Designing a minibinder against a DUF2867 domain-containing protein

The target was a DUF2867 domain-containing protein, possibly just one domain of it, and the binder was a 68-residue minibinder with two helices and a C-terminal loop. The site was a hydrophobic surface of helices, strands and loops, bordered by arginines. All structures and effects on binding described here came from prediction, and none from a laboratory test.

Target sequence: MNIAALPRIDEHMTVVAAEGGAVWHALGETLEQSFGRPRSTRYARLVGVADRTASGPRPLAAGSAFPGFRVADAVPGRELVLVGRHHFSTYALVFRLEEATPGRTRLRAEARARFPGPGGALYRLLVIGTGAHALLTGRLLAAVRRRAEQVR

Starting binder sequence: MSLAEELRIFAAQPAAWREVLAFEARRAERRARGEGEDDEEEEEEEEEEEEDVIELMMEMFYNPGALQ

A model of the two together, with the target as the first chain:
Amino acid sequence: MNIAALPRIDEHMTVVAAEGGAVWHALGETLEQSFGRPRSTRYARLVGVADRTASGPRPLAAGSAFPGFRVADAVPGRELVLVGRHHFSTYALVFRLEEATPGRTRLRAEARARFPGPGGALYRLLVIGTGAHALLTGRLLAAVRRRAEQVR
Amino acid sequence: MSLAEELRIFAAQPAAWREVLAFEARRAERRARGEGEDDEEEEEEEEEEEEDVIELMMEMFYNPGALQ
């Protein structure tokens, strides 16, 4: 997959009061908890979420997979590239870490995606146009921050 | 993918989205009332709920066929 060819959707960032290694570890754990292992929840039961599966290397590295994503590249403490495809979209999530100041790390999440055809266009309106994807990404980064800062 | 499967996936989105919005409303209300509050039990419950909502949203956006 050529990630550079995917249109950019949005970018979110947060500054985490932790060093890059801790943020990297928290990012991997948060992603695995979010959709890397099967989990039954009140919300899942209400909407009928099917079983989820994950495979590949742990800690996350190139070739790691979980529902909806595959790790295309992982540079520990620096960059994590997730790619995937379903009927409505071909997409990538790129997480980047950099030192903001000593003891603080800037975490960025960039989303890129295509939404082919009329079904893709409708799907884009429902998930991007409503602001739902922006909410998800913000919650995800906040969860990573909390996990990284709690380890301190 | 057939039209019927597309329609099923689209039909599952409103219920999932409603649960997400309900969570955000509860969180916003708590934060508006709970400034300076140090209730560890309530915070732990909100964090668990947030993790569940993130999982739900991940399914909605990146694995929508899993919503059944």
């Amino acid at each position: 997959m050529n990630i550079a060819a995917l249109p950019r959707i949005d970018e979110h960032m947060t500054v985490v009061a932790a060093e890059g290694g801790a943020v990297w570890h928290a990012l991997g754990e948060t992603l695995e908890q979010s959709f890397g292992r099967p989990r039954s929840t009140r919300y899942a039961r209400l909407v009928g979420v099917a079983d989820r599966t994950a495979s590949g290397p742990r800690p996350l590295a190139a070739g790691s997979a979980f529902p909806g994503f595959r790790v295309a590249d992982a540079v520990p403490g620096r960059e994590l590239v997730l790619v995937g495809r379903h009927h409505f979209s071909t997409y990538a999530l790129v997480f980047r870490l950099e030192e903001a100041t000593p003891g603080r790390t800037r975490l960025r999440a960039e989303a890129r995606a295509r939404f082919p055809g009329p079904g893709g266009a409708l799907y884009r309106l429902l998930v991007i146009g409503t602001g739902a994807h922006a909410l998800l990404t913000g919650r995800l980064l906040a969860a990573v921050r909390r996990r990284a800062e709690q380890v301190r | 993918m057939s039209l019927a499967e597309e329609l099923r996936i689209f039909a599952a989105q409103p219920a999932a989205w409603r649960e997400v919005l309900a969570f955000e409303a509860r969180r916003a209300e708590r934060r508006a009332r709970g400034e300076g509050e140090d209730d560890e039990e309530e915070e732990e419950e909100e964090e668990e709920e947030e993790e569940d909502v993130i999982e739900l949203m991940m399914e909605m956006f990146y694995n929508p066929g899993a919503l059944q």

At the start, the binder's first helix laid F10 against target F88, L122, Y123 and L126, and W17 against A132 and L135. Its second helix brought M57, M58, F61 and Y62 to the site, along with a run of acidic residues. This design was the initial running best, and each mutant was built on the running best of the moment.

In the I9V/E51A/E59F/N63A mutant, predicted recognition of the target was poorer than in the running best. No reliable complex emerged, so only the old contacts offered clues. Binder E51 had hydrogen-bonded to target Q33 and paired with R39, while E59 had paired with R52. Nonpolar replacements could do neither. Binder I9, resting on target F88, was also shortened, whereas loop residue N63 had had little contact to lose.

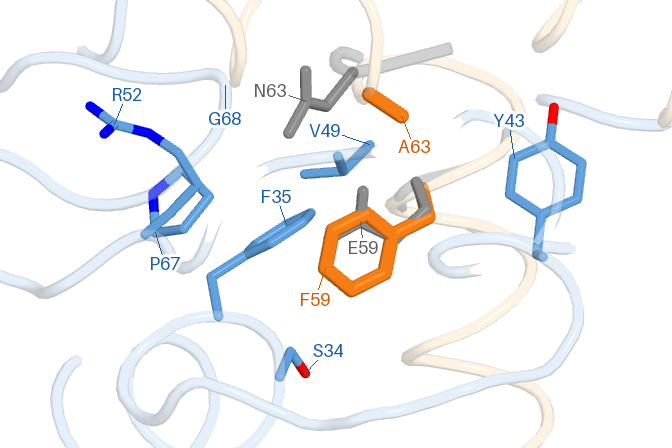
E59F and N63A near target Y43, V49, R52 and P67, with old side chains gray, new ones orange and target residues blue. Throughout, dashed lines are the polar contacts of just the one model drawn; the text goes by what most predictions agree on, which may be fewer bonds.

The bottom line on E19I/E49D/E50Q/E51D was much poorer predicted binding, with no trustworthy placement. Binder E19 and E49 had touched target Y43, E50 had formed salt bridges with R139 and R146, and E51 had reached Q33 and R39. Aspartate keeps glutamate's charge but shortens its reach, while glutamine and isoleucine are neutral, so several polar links may have weakened together.

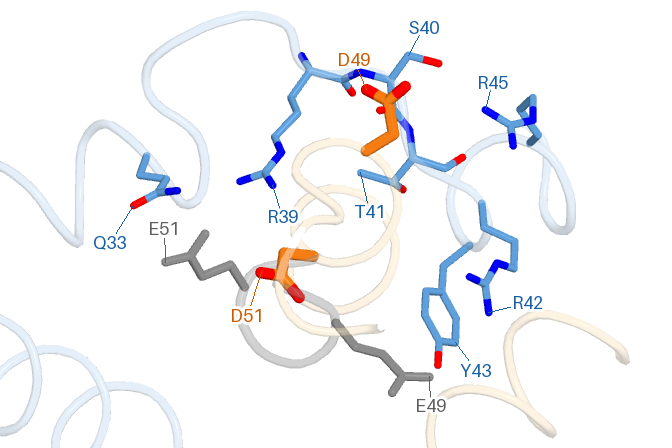
E51D and E49D, overlaid on the earlier pose, near target Q33, R39, R42 and Y43.

The binder bearing W17L/M58P was predicted to stick far worse than the running best, and its position was uncertain. Binder W17 had covered target A132 and L135, and M58 had lain against F35, L136 and L140. Leucine offers less surface than tryptophan, and proline, lacking a backbone NH, could have disrupted the second helix.

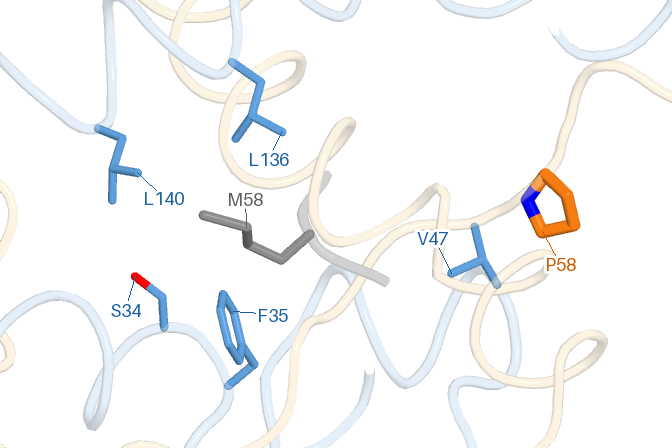
M58P, overlaid on the earlier pose, near target F35, L136 and L140.

Carrying I9W/I54F, the binder formed a much weaker modelled interaction than the running best. Binder I9 had met target F88, and I54 had met R139 and L140. Both replacements were hydrophobic but bulkier, so crowding was plausible, although there was no dependable complex in which to check it.

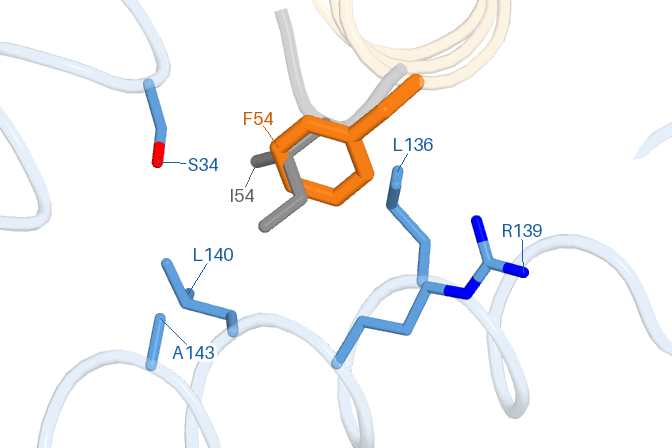
I54F near target L136, R139 and L140.

In the E24W/A66Y mutant, computed recognition fell below that of the running best, and the binder could not be placed with confidence. Tryptophan removed the charge with which binder E24, on the first helix, had paired with target R139. Loop residue A66 had bonded to target A50 through its backbone, which tyrosine could do in principle, given room for its ring.

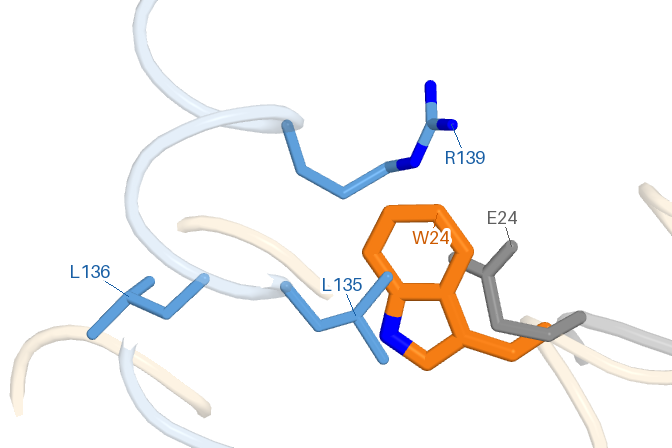
E24W, overlaid on the earlier pose, near target L135, L136 and R139.

For E55Q/Q68V, the prediction was improved binding. Binder E55 had formed salt bridges with target R39 and R52; Q55 instead hydrogen-bonded to the backbone of R37, P38 and S40. An amide can donate hydrogen bonds as well as accept them, which may suit that loop. At the binder's C-terminus, the backbone bond moved from target G48 to L46, and V68 added nonpolar contact with L46 and V47. Binder E19 also gained a salt bridge with target R45, while R26 and E49 lost their bonds to Y43. Both mutations were carried forward, their separate contributions unknown.

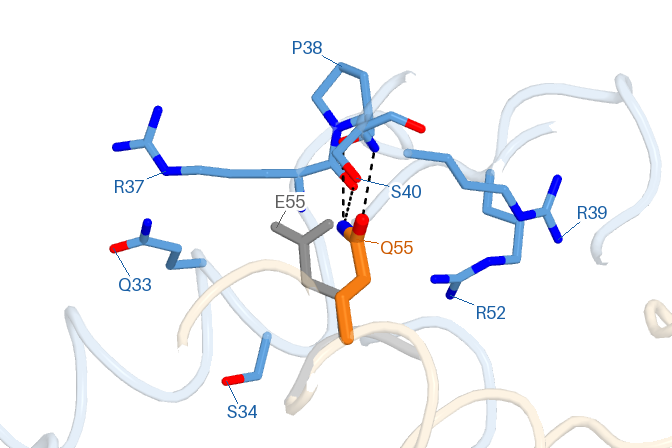
E55Q near target R37, P38, R39, S40 and R52.

The binder bearing E24Y/E50W was expected to stick far worse than the running best. Binder Y24 still touched target L135, and W50 still touched R139, but the salt bridges from both positions to R139, and from position 50 to R146, were gone. Aromatic contact apparently made a poor substitute for charge pairing along this basic edge.

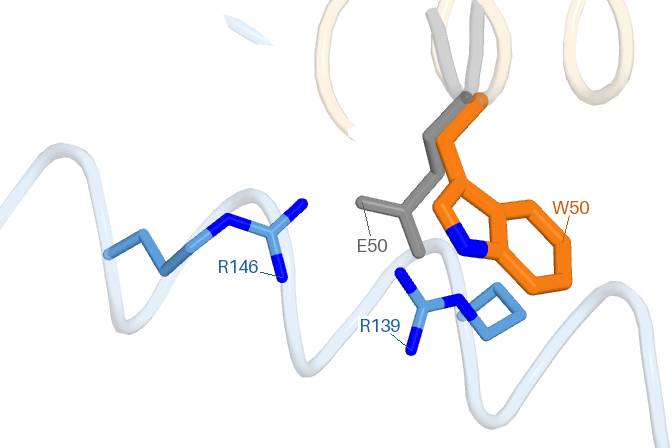
E50W beside target R139 and R146.

With E51L/N63I, the predicted interaction was much weaker than that of the running best. Binder E51 had by now only grazed target Q33, and leucine did little more, while I63 gained contact with H86. The binder as a whole moved, however, and its E6 and I9 left target F88. The local contacts did not explain that rearrangement.

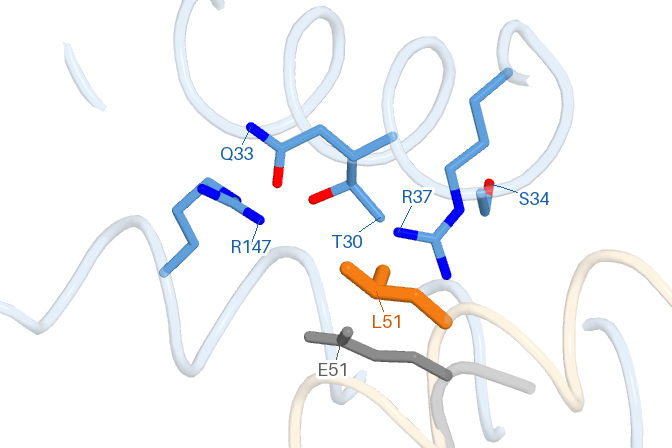
E51L near target Q33, S34 and R37.

In the M1Q/M58N mutant, modelled recognition was far poorer than in the running best, with no settled binding position. Binder M1 had touched target H87, and M58 had nestled against S34, F35 and L136. A short, polar asparagine probably suited that largely nonpolar patch badly, though the N-terminal mutation may have contributed.

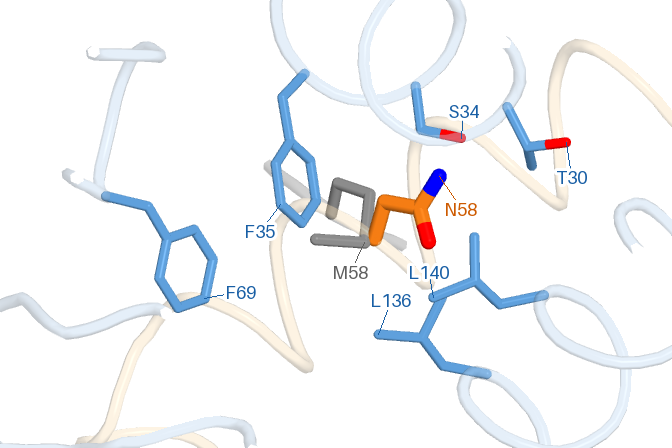
M58N, overlaid on the earlier pose, near target S34, F35 and L136.

E51K/M57D came out with much poorer predicted binding and no credible complex. Binder M57 had lain across target L135, L136 and R139. Aspartate might have reached the arginine, but burying its charge against the leucines would be costly. E51K, also on the second helix, meanwhile reversed a charge facing an arginine-rich region.

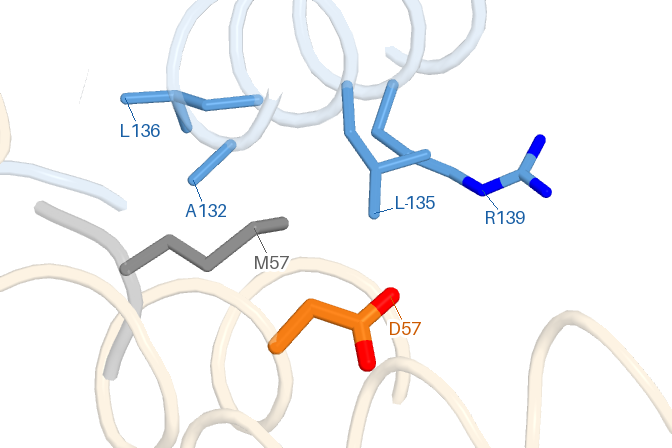
M57D, overlaid on the earlier pose, near target L135, L136 and R139.

The binder bearing V20A/I54E/F61S/V68A was predicted to hold the target far less well than the running best, and could not be reliably positioned. Binder F61 had occupied a pocket lined by target V127, A132, H133 and L136, which serine would leave mostly empty. I54E put a charge beside target L140, and V68A trimmed the contact with L46 and V47; V20 had been marginal. The combined loss of hydrophobic surface was the likely cause.

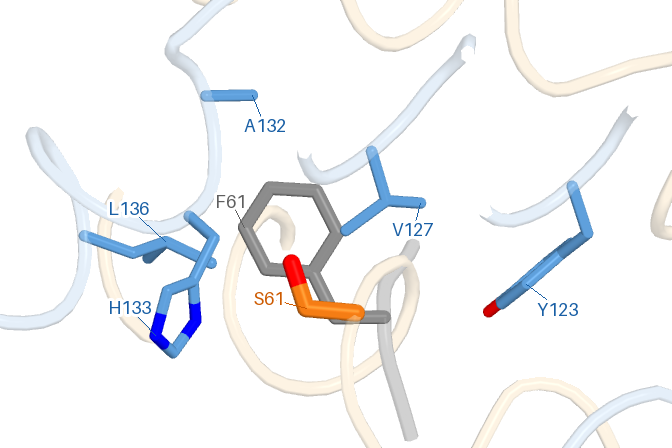
F61S among target V127, A132, H133 and L136.

Carrying E24K/A66L, the binder made a far weaker computed interaction than the running best, with its placement unresolved. Lysine turned binder E24's attraction to target R139 into a potential repulsion. Leucine added bulk where binder A66 had made a backbone bond with target G48. Either could have been responsible.

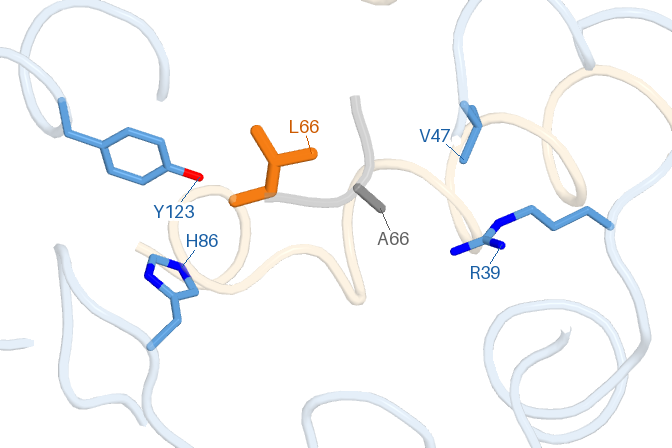
A66L, overlaid on the earlier pose, near target V47, H86 and Y123.

In the D52L/Y62F mutant, predicted recognition was much poorer than in the running best, and no convincing complex formed. Binder D52 had paired with target R42, while Y62 had sat against F69 and Y91 and hydrogen-bonded to H133. Phenylalanine kept the ring but lacked the hydroxyl, so each mutation probably removed a polar anchor.

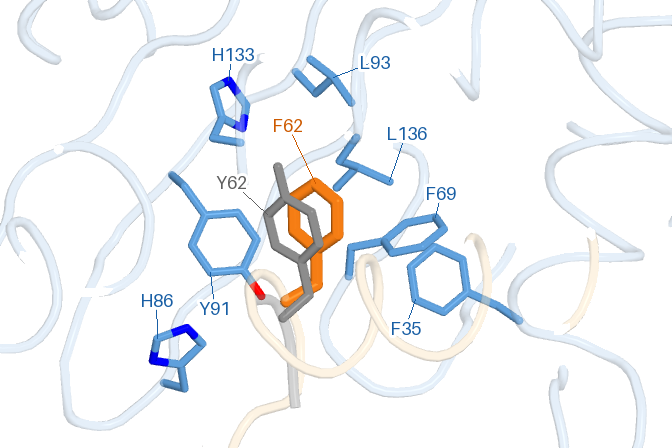
Y62F among target F69, Y91 and H133.

The bottom line on R27G/E51L/E59L/P64N was poorer predicted binding. Removing binder R27 relieved a like-charge approach to target R139, and L51 found R39. But L59 lost the glutamate's salt bridges with target R39 and R52, and N64 lost the proline's contacts with H86, F88 and Y123. Those losses, perhaps with glycine loosening the first helix, seemed to outweigh the gains.

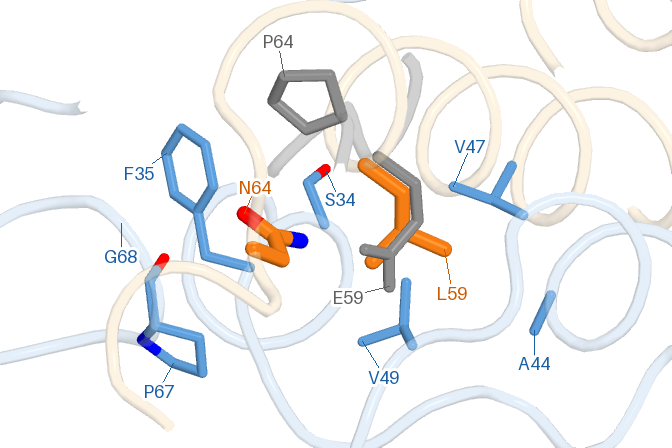
E59L and P64N near target F35, V47, V49 and P67.

The binder bearing L56I/E59R/F61D/Y62Q was expected to stick much worse than the running best, and had no well-defined position. Aspartate at binder position 61 would carry a charge into the pocket by target V127 and L136, while glutamine at 62 removed the ring against F69 and Y91. These were the likeliest causes, but the charge reversal near target R39 and R52 and the altered branching beside Y43 and L46 could not be judged separately.

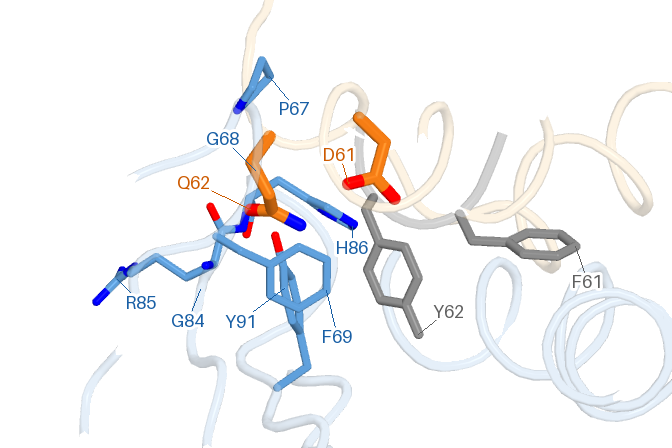
F61D and Y62Q, overlaid on the earlier pose, near target F69, H86 and Y91.

With Q13M/F61I, the modelled interaction was far stronger than that of the running best. Binder Q13, on the first helix, had only skimmed the target, whereas M13 settled against Y123 and L126. Binder I61 kept the phenylalanine's pocket contacts and its backbone bonds to target H86 and Y123. Nearby, binder W17 gained target T130, and Y62 gained L136. Methionine seemed to extend the hydrophobic interface, and the smaller isoleucine may have allowed closer seating, but neither was tested alone. Both were kept.

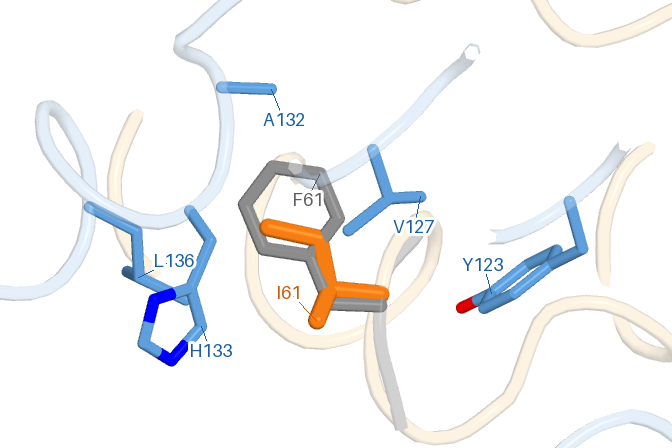
F61I among target Y123, V127, A132, H133 and L136.

In the A15E/V53T/E59K/A66G mutant, predicted recognition improved over the running best. Binder A15 had scarcely reached target L46; E15 lay against it and paired with R45. Binder K59 stayed against target V47 but exchanged the salt bridge with R52 for one with D51, so this region offered partners for either charge. Binder T53 preserved the contact with target Y43, and G66 the backbone bond with G48. Binder E19 also picked up target R42. The new charge pairs plausibly helped, and all four mutations were carried forward.

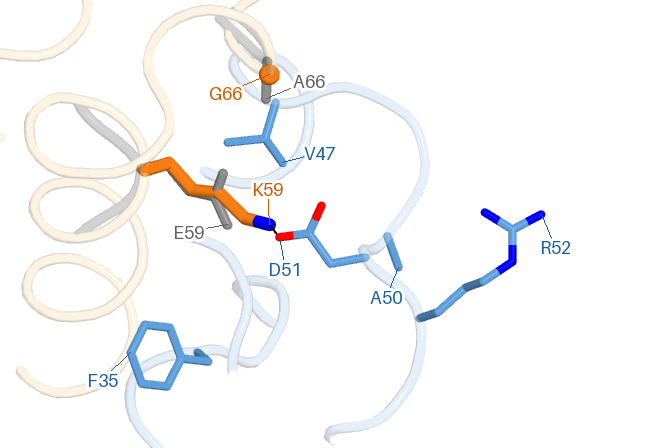
E59K and A66G near target V47, A50, D51 and R52.

E48D/Q55S/M58L/M60I gave much poorer predicted binding. The shorter binder D48 lost the salt bridge with target R39, and L58 kept S34, F35 and L136 but no longer reached L140. Binder S55 still bonded to the target backbone, at S34 and G36 instead of Q33, and I60 gained a backbone bond to Y123. On the other helix, F10 lost target G119, and W17 lost T130 and G131. Shorter side chains and a less snug first helix may together have accounted for the drop.

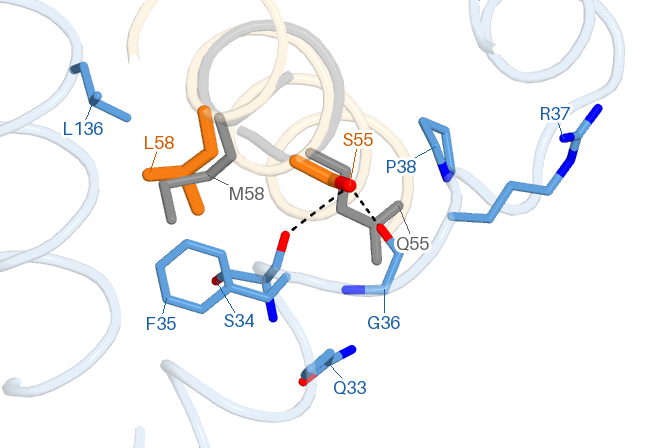
Q55S and M58L near target Q33, S34, F35, G36 and L136.

The overall best design was therefore Q13M/A15E/V53T/E55Q/E59K/F61I/A66G/Q68V. It had a confidently modelled interface and was predicted to bind far better than the starting design.

Final binder sequence: MSLAEELRIFAAMPEAWREVLAFEARRAERRARGEGEDDEEEEEEEEEEEEDTIQLMMKMIYNPGGLV

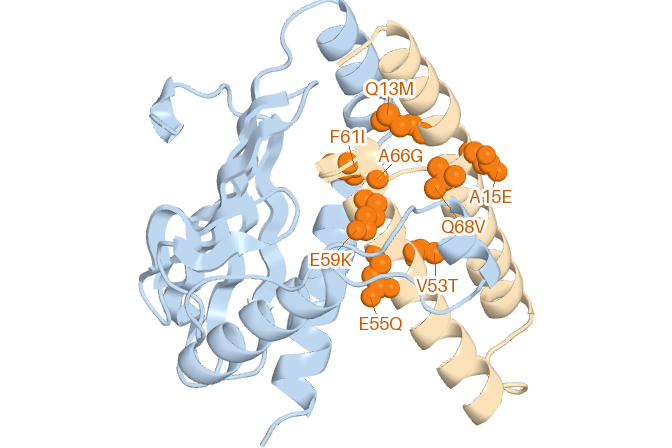
The whole final complex, with the target pale blue, the binder pale orange and side chains that differ from the start as orange spheres.

Because mutations always came in groups, the preferences at individual positions remained inferences. The predictions favored a continuous hydrophobic face: binder F10 and M13 against target Y123 and L126, W17 over A132 and L135, methionines at 57 and 58 around L136, and isoleucine at 61 in the pocket by V127. They also favored tyrosine at 62, combining a ring against target F69 and Y91 with a hydrogen bond to H133.

Around that core, the predictions favored binder glutamates at 15 and 19 for target R45, at 48 for R39, and at 24 and 50 for R139, with E50 also reaching R146. Binder Q55 suited the target backbone around Q33, K59 paired with target D51, and a tail with P64, G66 and V68 lay along the target, its last two contacts bonding backbone to backbone. The changes to avoid, on these predictions, were polar or charged side chains at binder positions 57, 58 and 61, proline within the second helix, extra bulk at 54 or 66, and loss of the acids facing target R139.